# Shaping a nanobody against an Arthrobacter DUF4365 protein

The target is a DUF4365 domain-containing protein from Arthrobacter. Its site consists mostly of loops, with some strand and helix, and mixes hydrophobic side chains with charged ones.

Target sequence: MEMTVTVASRGPARLPQTARQERYGLAYLSDVCADAGVGVVETRPGEDHYAIDAYVVLPIGLVPVQVKCTTKKFTVRDPKHINWPIEKPWWDKWCENTAPVFILLVHVPEDETTWIDFGSDDLTTHHTAAYWVEVDKTSDSVPTSIDLARSQRFTKDTIQEWQVIYERGIGRP

Starting nanobody: QVQLVESGGGLVQAGGSLRLSCAASGFTVSTVNNYWYRQAPGKEREWVAAIELVNGDTEYADSVKGRFTISRDNAKNTVYLQMNSLKPEDTAVYYCYVLLDEEYWGQGTQVTVSA

Folding the sequences together gives this model.
């Protein structure tokens, strides 16, 4: 039995930029959750009909998170907000979810070679700023965009805040 | 404790230059966006310049574009505003600003541009 798989000269296989961004965003969520001591479950391909990329695993339940990773340049003239466009089909699905839904925006440099700096002193730096917002399901209309507060950085301390919001949203005292 | 301390202001003739410094402590300047604002007597505080934390991109108010340059020195944890071709209209108290968990402002440094 003989199988020949590859005869071409070998260079590294490279994901398209959009796939790299999606993977990095989920990895960043996972890293922060690990630092917070909690788990993450990722949605399988083809099972995203609720528009949720991952769930943060807490004793009280699975906290749904939509992750967007972007290299987009944002104006910094507004010191307090980042404006992010919303797609109606995703918004409608989030609003159908009875649990609180969170959007996580992971911002990285345009040059993908600089996302992670593997410094010479055995330190690693992620050149990443991440922000979050809870989906506001009380709106009568689908917004074309949302504002994320720049002060609402995603850190390990955010997980406790999500737990409080989630508990309140499912009616737990 | 978060502190921002501006320095480098003074009196200069029109067409001259000054370099303002904002020394930061209690946080790292590269982890947030950094801003310069100014306030002329009897006027509202206005935005002048910003430098973005992820990409290092800079933005400027139209009135100073091409004349002012914001930069930072991460080793010194300091943000700068290089002001060239100064005009009397640039006379103001200049403030550095950051947003962390809340807003933080420096105490300001006076820049006076004589005709």
């Amino acid at each position: 039995m003989e199988m020949t798989v590859t005869v071409a000269s070998r260079g590294p296989a490279r994901l398209p930029q959009t796939a790299r961004q999606e993977r990095y965003g989920l990895a960043y969520l996972s890293d922060v959750c690990a630092d917070a001591g909690v788990g993450v479950v990722e949605t399988r391909p083809g099972e995203d009909h609720y528009a949720i990329d991952a769930y943060v695993v807490l004793p009280i339940g699975l906290v749904p998170v939509q992750v967007k990773c972007t290299t987009k340049k944002f104006t910094v003239r507004d010191p307090k907000h980042i404006n992010w466009p919303i797609e109606k089909p995703w918004w409608d699905k989030w609003c159908e979810n009875t649990a609180p839904v969170f959007i996580l925006l992971v911002h990285v440099p345009e040059d993908e070679t600089t996302w992670i700096d593997f410094g010479s002193d055995d330190l690693t730096t992620h050149h990443t700023a991440a922000y979050w917002v809870e989906v506001d399901k009380t709106s009568d209309s689908v917004p074309t965009s949302i504002d994320l507060a720049r002060s609402q950085r995603f850190t390990k301390d955010t997980i406790q805040e999500w737990q409080v919001i989630y508990e309140r949203g499912i009616g737990r005292p | 404790q978060v502190q921002l301390v501006e320095s480098g202001g003074g009196l200069v003739q029109a067409g001259g230059s000054l370099r303002l410094s904002c020394a930061a402590s209690g946080f790292t300047v590269s982890t947030v966006n950094n801003y310069w604002y100014r306030q002329a007597p009897g006027k509202e505080r206005e935005w002048v310049a910003a430098i973005e934390l992820v990409n290092g991109d800079t933005e400027y108010a139209d009135s100073v574009k091409g004349r002012f340059t914001i930069s930072r020195d991460n080793a010194k944890n300091t943000v700068y505003l290089q002001m060239n071709s100064l005009k009397p209209e640039d006379t103001a108290v200049y403030y550095c600003y950051v947003l962390l968990d809340e807003e933080y402002w420096g105490q300001g440094t006076q820049v006076t541009v004589s005709a």

Every structure and binding outcome here is computed rather than measured. Numbering runs sequentially along each chain, without an antibody scheme. All swaps are made in the working design, the best binder so far.

## CDR3 and the CDR2 loop

Problem: What verdict would you give lysine in place of Tyr97?

Solution: Unfavourable; predicted binding falls sharply. Tyr97, in CDR3, rests against target Pro79, and with lysine the binder cannot be placed reliably. A flexible, charged chain probably replaces a ring poorly against proline.

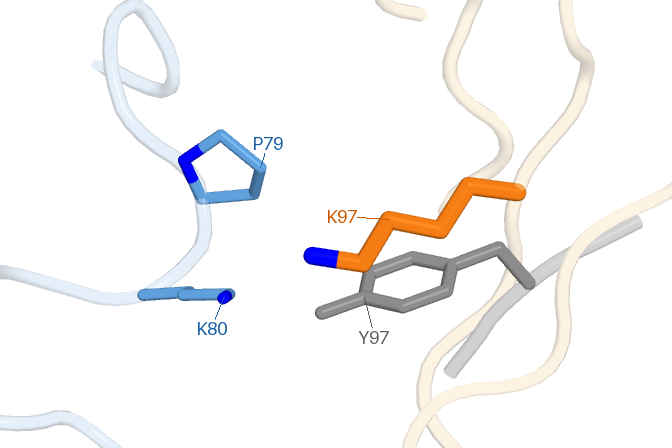
Lysine (orange) in place of Tyr97 (gray), with target Pro79 and Lys80 (blue). Only one of the repeated predictions is pictured each time, with dashes for its possible hydrogen bonds; the discussion ignores those that don't recur across predictions.

Problem: Are tyrosine in place of Leu53 and valine in place of Leu99 likely to hurt the interaction?

Solution: Yes, they are predicted to hurt it. Leu53 in CDR2 meets target Ala129, while Leu99 in CDR3 meets target Lys80 and Ser151. The candidate's position is uncertain, and neither swap can be blamed alone.

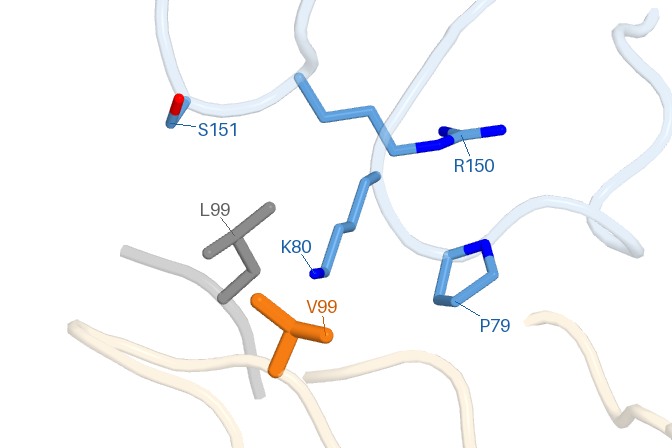
Valine in place of Leu99, with target Pro79, Lys80, Arg150 and Ser151.

Problem: Judge tyrosine in place of Asn55: does binding drop?

Solution: No, modelled binding holds about steady. This CDR2 position loses its hydrogen bond to the backbone of target Glu110, and tyrosine finds no lasting partner. Binder Ala50 and Val54 shed some packing, while binder Tyr35 gains contact with target Arg77. The hydrogen bond seems dispensable, though Asn55 stays.

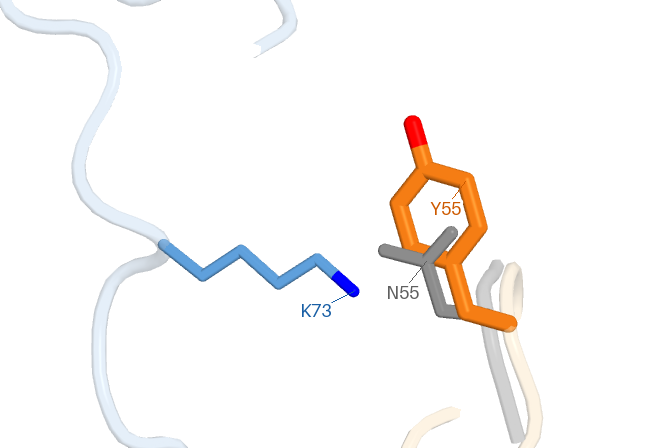
Tyrosine in place of Asn55, with target Lys73 and the old binder overlaid on the new pose.

## Polar positions across the three loops

Problem: How would aspartate in place of Asn33 change the interaction?

Solution: It would greatly weaken predicted binding. Asn33, in CDR1, only grazes target Val76 and Arg150, yet the candidate finds no dependable fit. These light contacts do not explain the loss, although a charge beside valine may be costly.

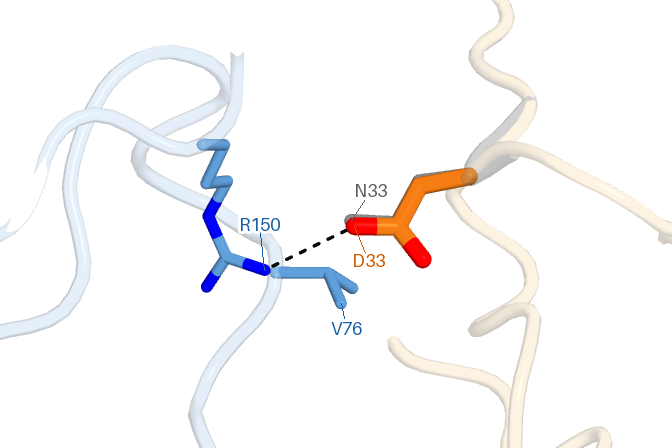
Aspartate in place of Asn33, with target Val76 and Arg150.

Problem: What is your verdict on lysine in place of Asp101?

Solution: Favourable; computed binding goes up. The CDR3 aspartate has no stable target partner, and lysine merely brushes target Ser151. Reversing the charge may matter more than that contact. Lys101 joins the working design.

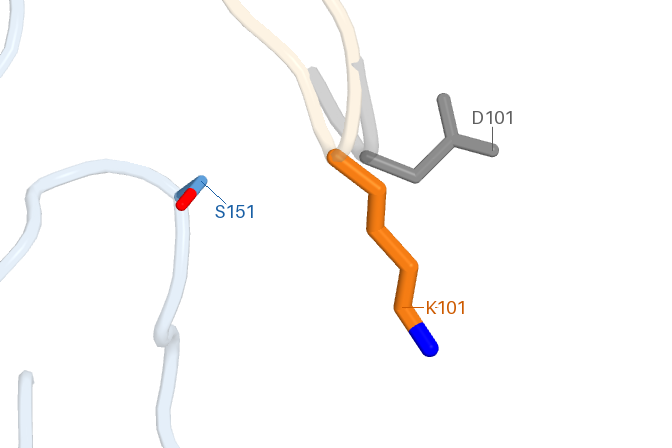
Lysine in place of Asp101, with target Ser151.

Problem: Could you say whether serine in place of Asn55 is likely to hurt?

Solution: No, the predicted interaction stays much the same. The bond to target Glu110 disappears again, while binder Val54 gains contact with target Ala129. This supports a minor role for that bond, and the working design is unchanged.

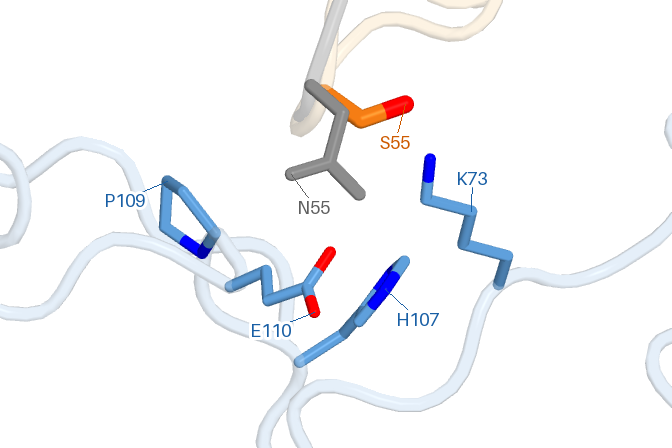
Serine in place of Asn55, with target Lys73, His107, Pro109 and Glu110.

## Facing the target's Val76 and Pro79

Problem: Judge tryptophan in place of Tyr97: does binding drop?

Solution: No, it is predicted to climb. Tryptophan keeps the contact with target Pro79, and its broader ring plausibly covers the proline better. Binder Glu59 gains a salt bridge to target Arg77, although binder Lys65 brings a like charge near that arginine. Trp97 is carried forward.

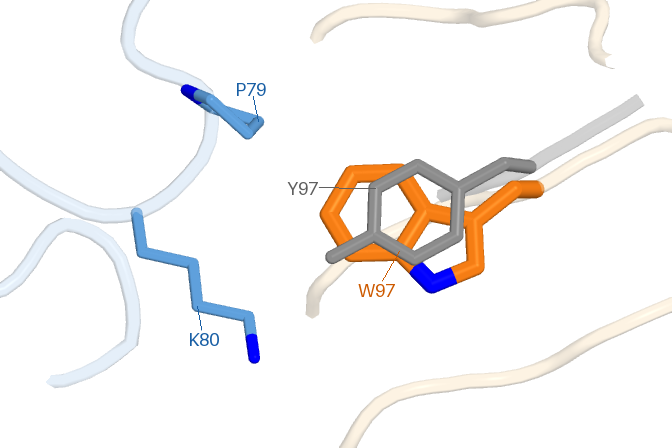
Tryptophan in place of Tyr97, with target Pro79 and Lys80.

Problem: How would lysine in place of Tyr35, together with tyrosine in place of Glu59, change the interaction?

Solution: They would severely weaken modelled binding. Tyr35 in CDR1 lies against target Val76 and Pro79, and Glu59 in CDR2 hydrogen-bonds to target Thr75 and pairs with target Arg77. Both also bond to that valine's backbone. No convincing arrangement survives, perhaps because this network is disrupted, but the swaps' effects are not separated.

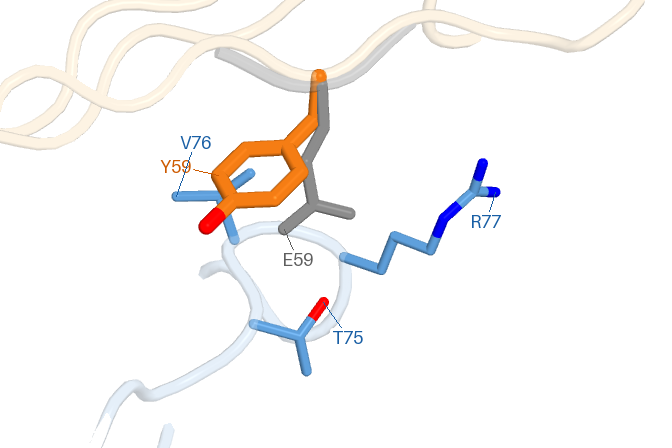
Tyrosine in place of Glu59, overlaid on the earlier pose, with target Thr75, Val76 and Arg77.

## Along CDR2 and CDR3

Problem: What verdict would you give alanine in place of Leu53 plus aspartate in place of Asn55?

Solution: Unfavourable; expected binding falls steeply. The original residues touch target Ala129 and the backbone of target Glu110, respectively, and the candidate has no trustworthy placement. Alanine may leave a gap, aspartate may repel the glutamate, or both.

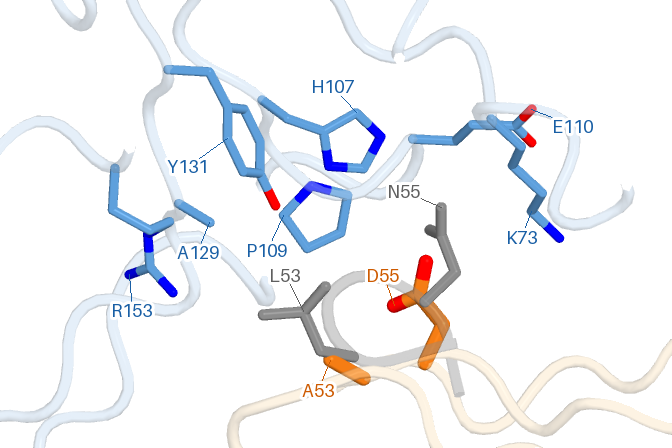
Alanine in place of Leu53 and aspartate in place of Asn55, with target residues including Pro109, Glu110 and Ala129.

Problem: Are glycine in place of Glu52 and proline in place of Leu100 likely to hurt?

Solution: Yes, predicted binding suffers badly. Glu52 in CDR2 leans on target Val76, and Leu100 in CDR3 skims target Ser151. With both replaced, the complex becomes uncertain. Glycine removes a side chain and proline constrains the backbone, so either could distort its loop.

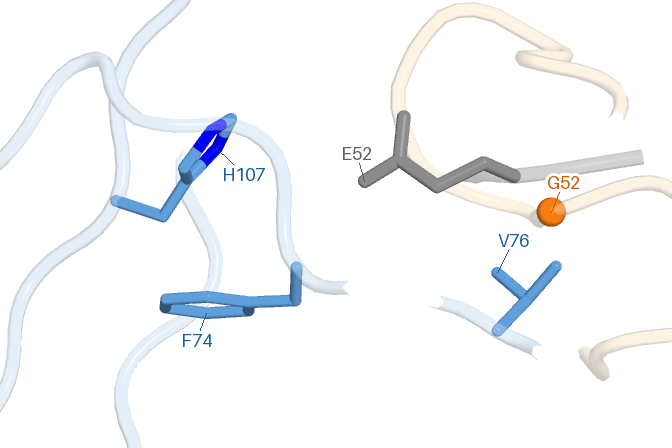
Glycine in place of Glu52, with target Phe74, Val76 and His107.

Problem: Judge threonine in place of Lys101: does binding drop?

Solution: Yes, computed binding drops a long way. In the current working design, Lys101 forms a salt bridge with target Glu161, whereas threonine makes no persistent contact. Binder Asp57 also loses its bridge to target Lys73, and binder Glu103 its packing against target Lys80. Lysine outperforms both aspartate and threonine, suggesting that reach and positive charge matter here.

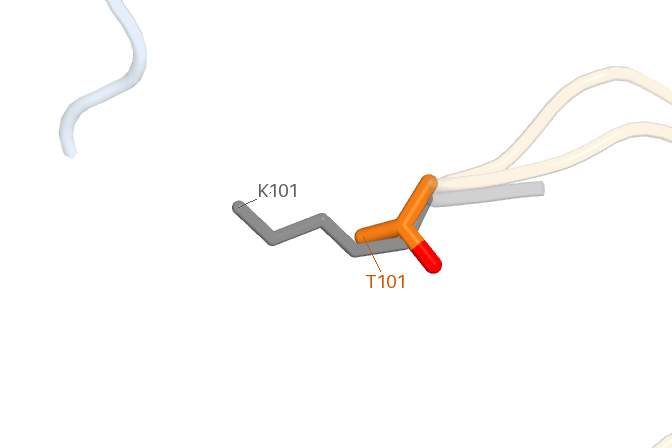
Threonine in place of Lys101, with the old binder overlaid on the new pose and no target residue near enough to draw.

## CDR1 and CDR2

Problem: How would asparagine in place of Thr31, together with histidine in place of Tyr35, change the interaction?

Solution: They are predicted to strengthen it. In CDR1, position 31 keeps its hydrogen bond to target Arg153, made through the binder's backbone. His35 still meets target Val76 and Pro79 but lacks tyrosine's hydrogen bond. Binder Asn33 now settles against that valine, and binder Asp62 pairs with target Arg77. A smaller ring may allow a closer fit, but neither swap is tested alone. Both are kept.

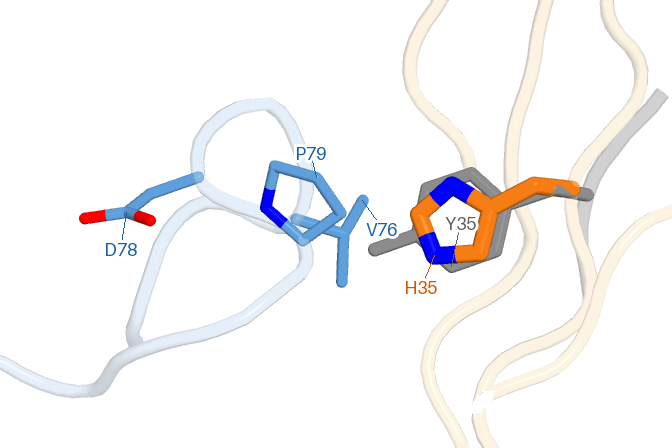
Histidine in place of Tyr35, with target Val76, Asp78 and Pro79.

Problem: What is your verdict on histidine in place of Glu59?

Solution: Unfavourable; predicted binding plunges. Glutamate hydrogen-bonds to target Thr75 and the backbone of target Val76, and forms a salt bridge with target Arg77. With histidine, no reliable complex emerges, probably because its ring cannot supply the same charge and bonding geometry.

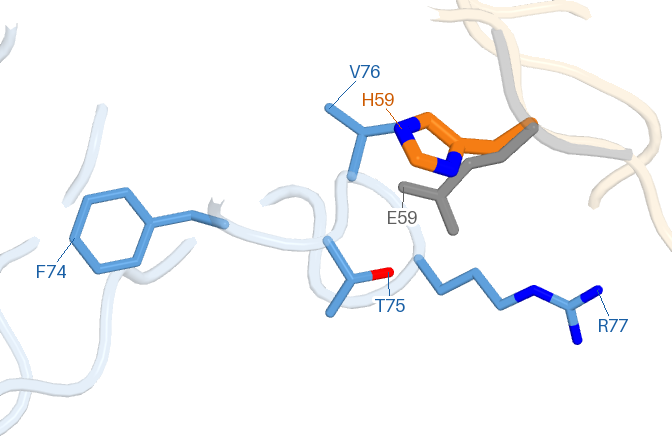
Histidine in place of Glu59, overlaid on the earlier pose, with target Phe74, Thr75, Val76 and Arg77.

Problem: Could you say whether leucine in place of Val54 is likely to hurt?

Solution: No, modelled binding stays about level. Both CDR2 side chains touch target His107 and Val108. Leucine trades target Pro109 for target Thr128 and Ala129, while binder Leu53 loses its contact with that alanine. Gains and losses appear to cancel, and Val54 remains.

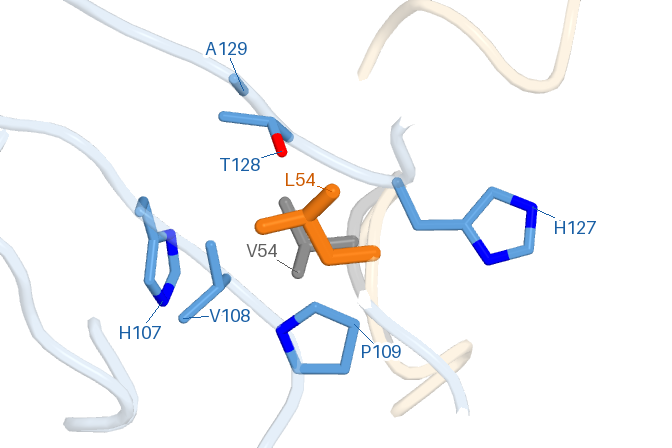
Leucine in place of Val54, with target residues including His107, Val108, Pro109, Thr128 and Ala129.

Problem: Judge tyrosine in place of Leu53 on its own: does binding drop?

Solution: Yes, it is predicted to drop heavily. Tyrosine still touches target Ala129, and binder Asp57 gains packing against target Lys73, but binder Asn31 loses its backbone bond to target Arg153. The bulkier ring may push that part of the interface out of alignment.

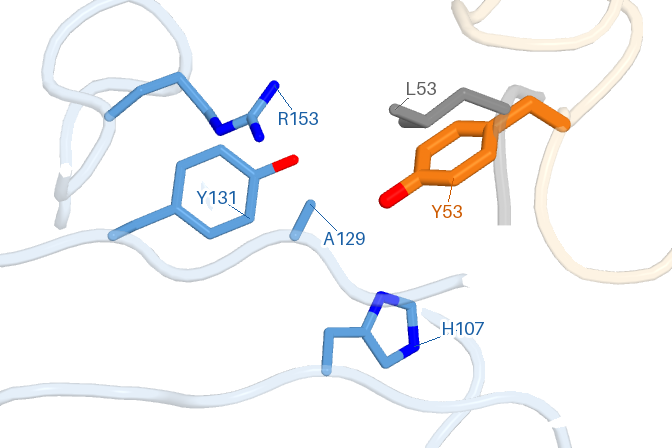
Tyrosine in place of Leu53, with target His107, Ala129, Tyr131 and Arg153.

## The whole interface

The best design carries Asn31, His35, Trp97 and Lys101. It is predicted to bind far better than the starting nanobody, with a confidently modelled interface.

Final sequence: QVQLVESGGGLVQAGGSLRLSCAASGFTVSNVNNHWYRQAPGKEREWVAAIELVNGDTEYADSVKGRFTISRDNAKNTVYLQMNSLKPEDTAVYYCWVLLKEEYWGQGTQVTVSA

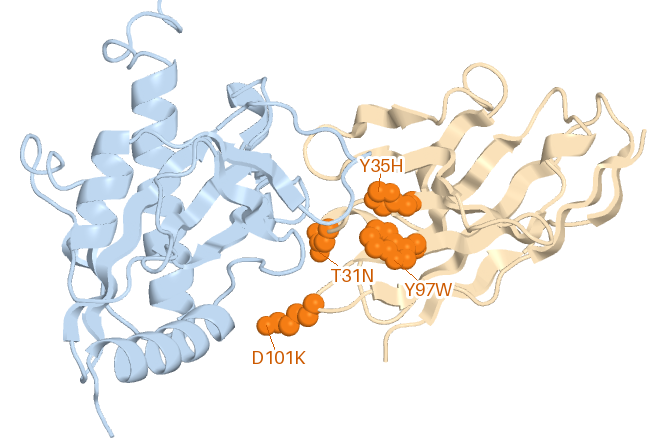
The final complex, with the target pale blue, the binder pale orange and side chains that differ from the start as orange spheres.

The predictions favour a binder that grips the target's loop from Thr75 to Lys80, using glutamate at 59, a broad aromatic ring at 97 and a ring at 35, best as histidine alongside Asn31. They also favour lysine at 101 opposite target Glu161, leucine at 53, and valine or leucine at 54. Binder position 55 tolerates the neutral replacements tried.

They disfavour aspartate at 33, tyrosine at 53, histidine at 59, lysine at 97 and giving up the lysine at 101. The paired swaps at 53 and 99, 35 and 59, 53 and 55, and 52 and 100 also fare poorly, though each member's share remains unresolved.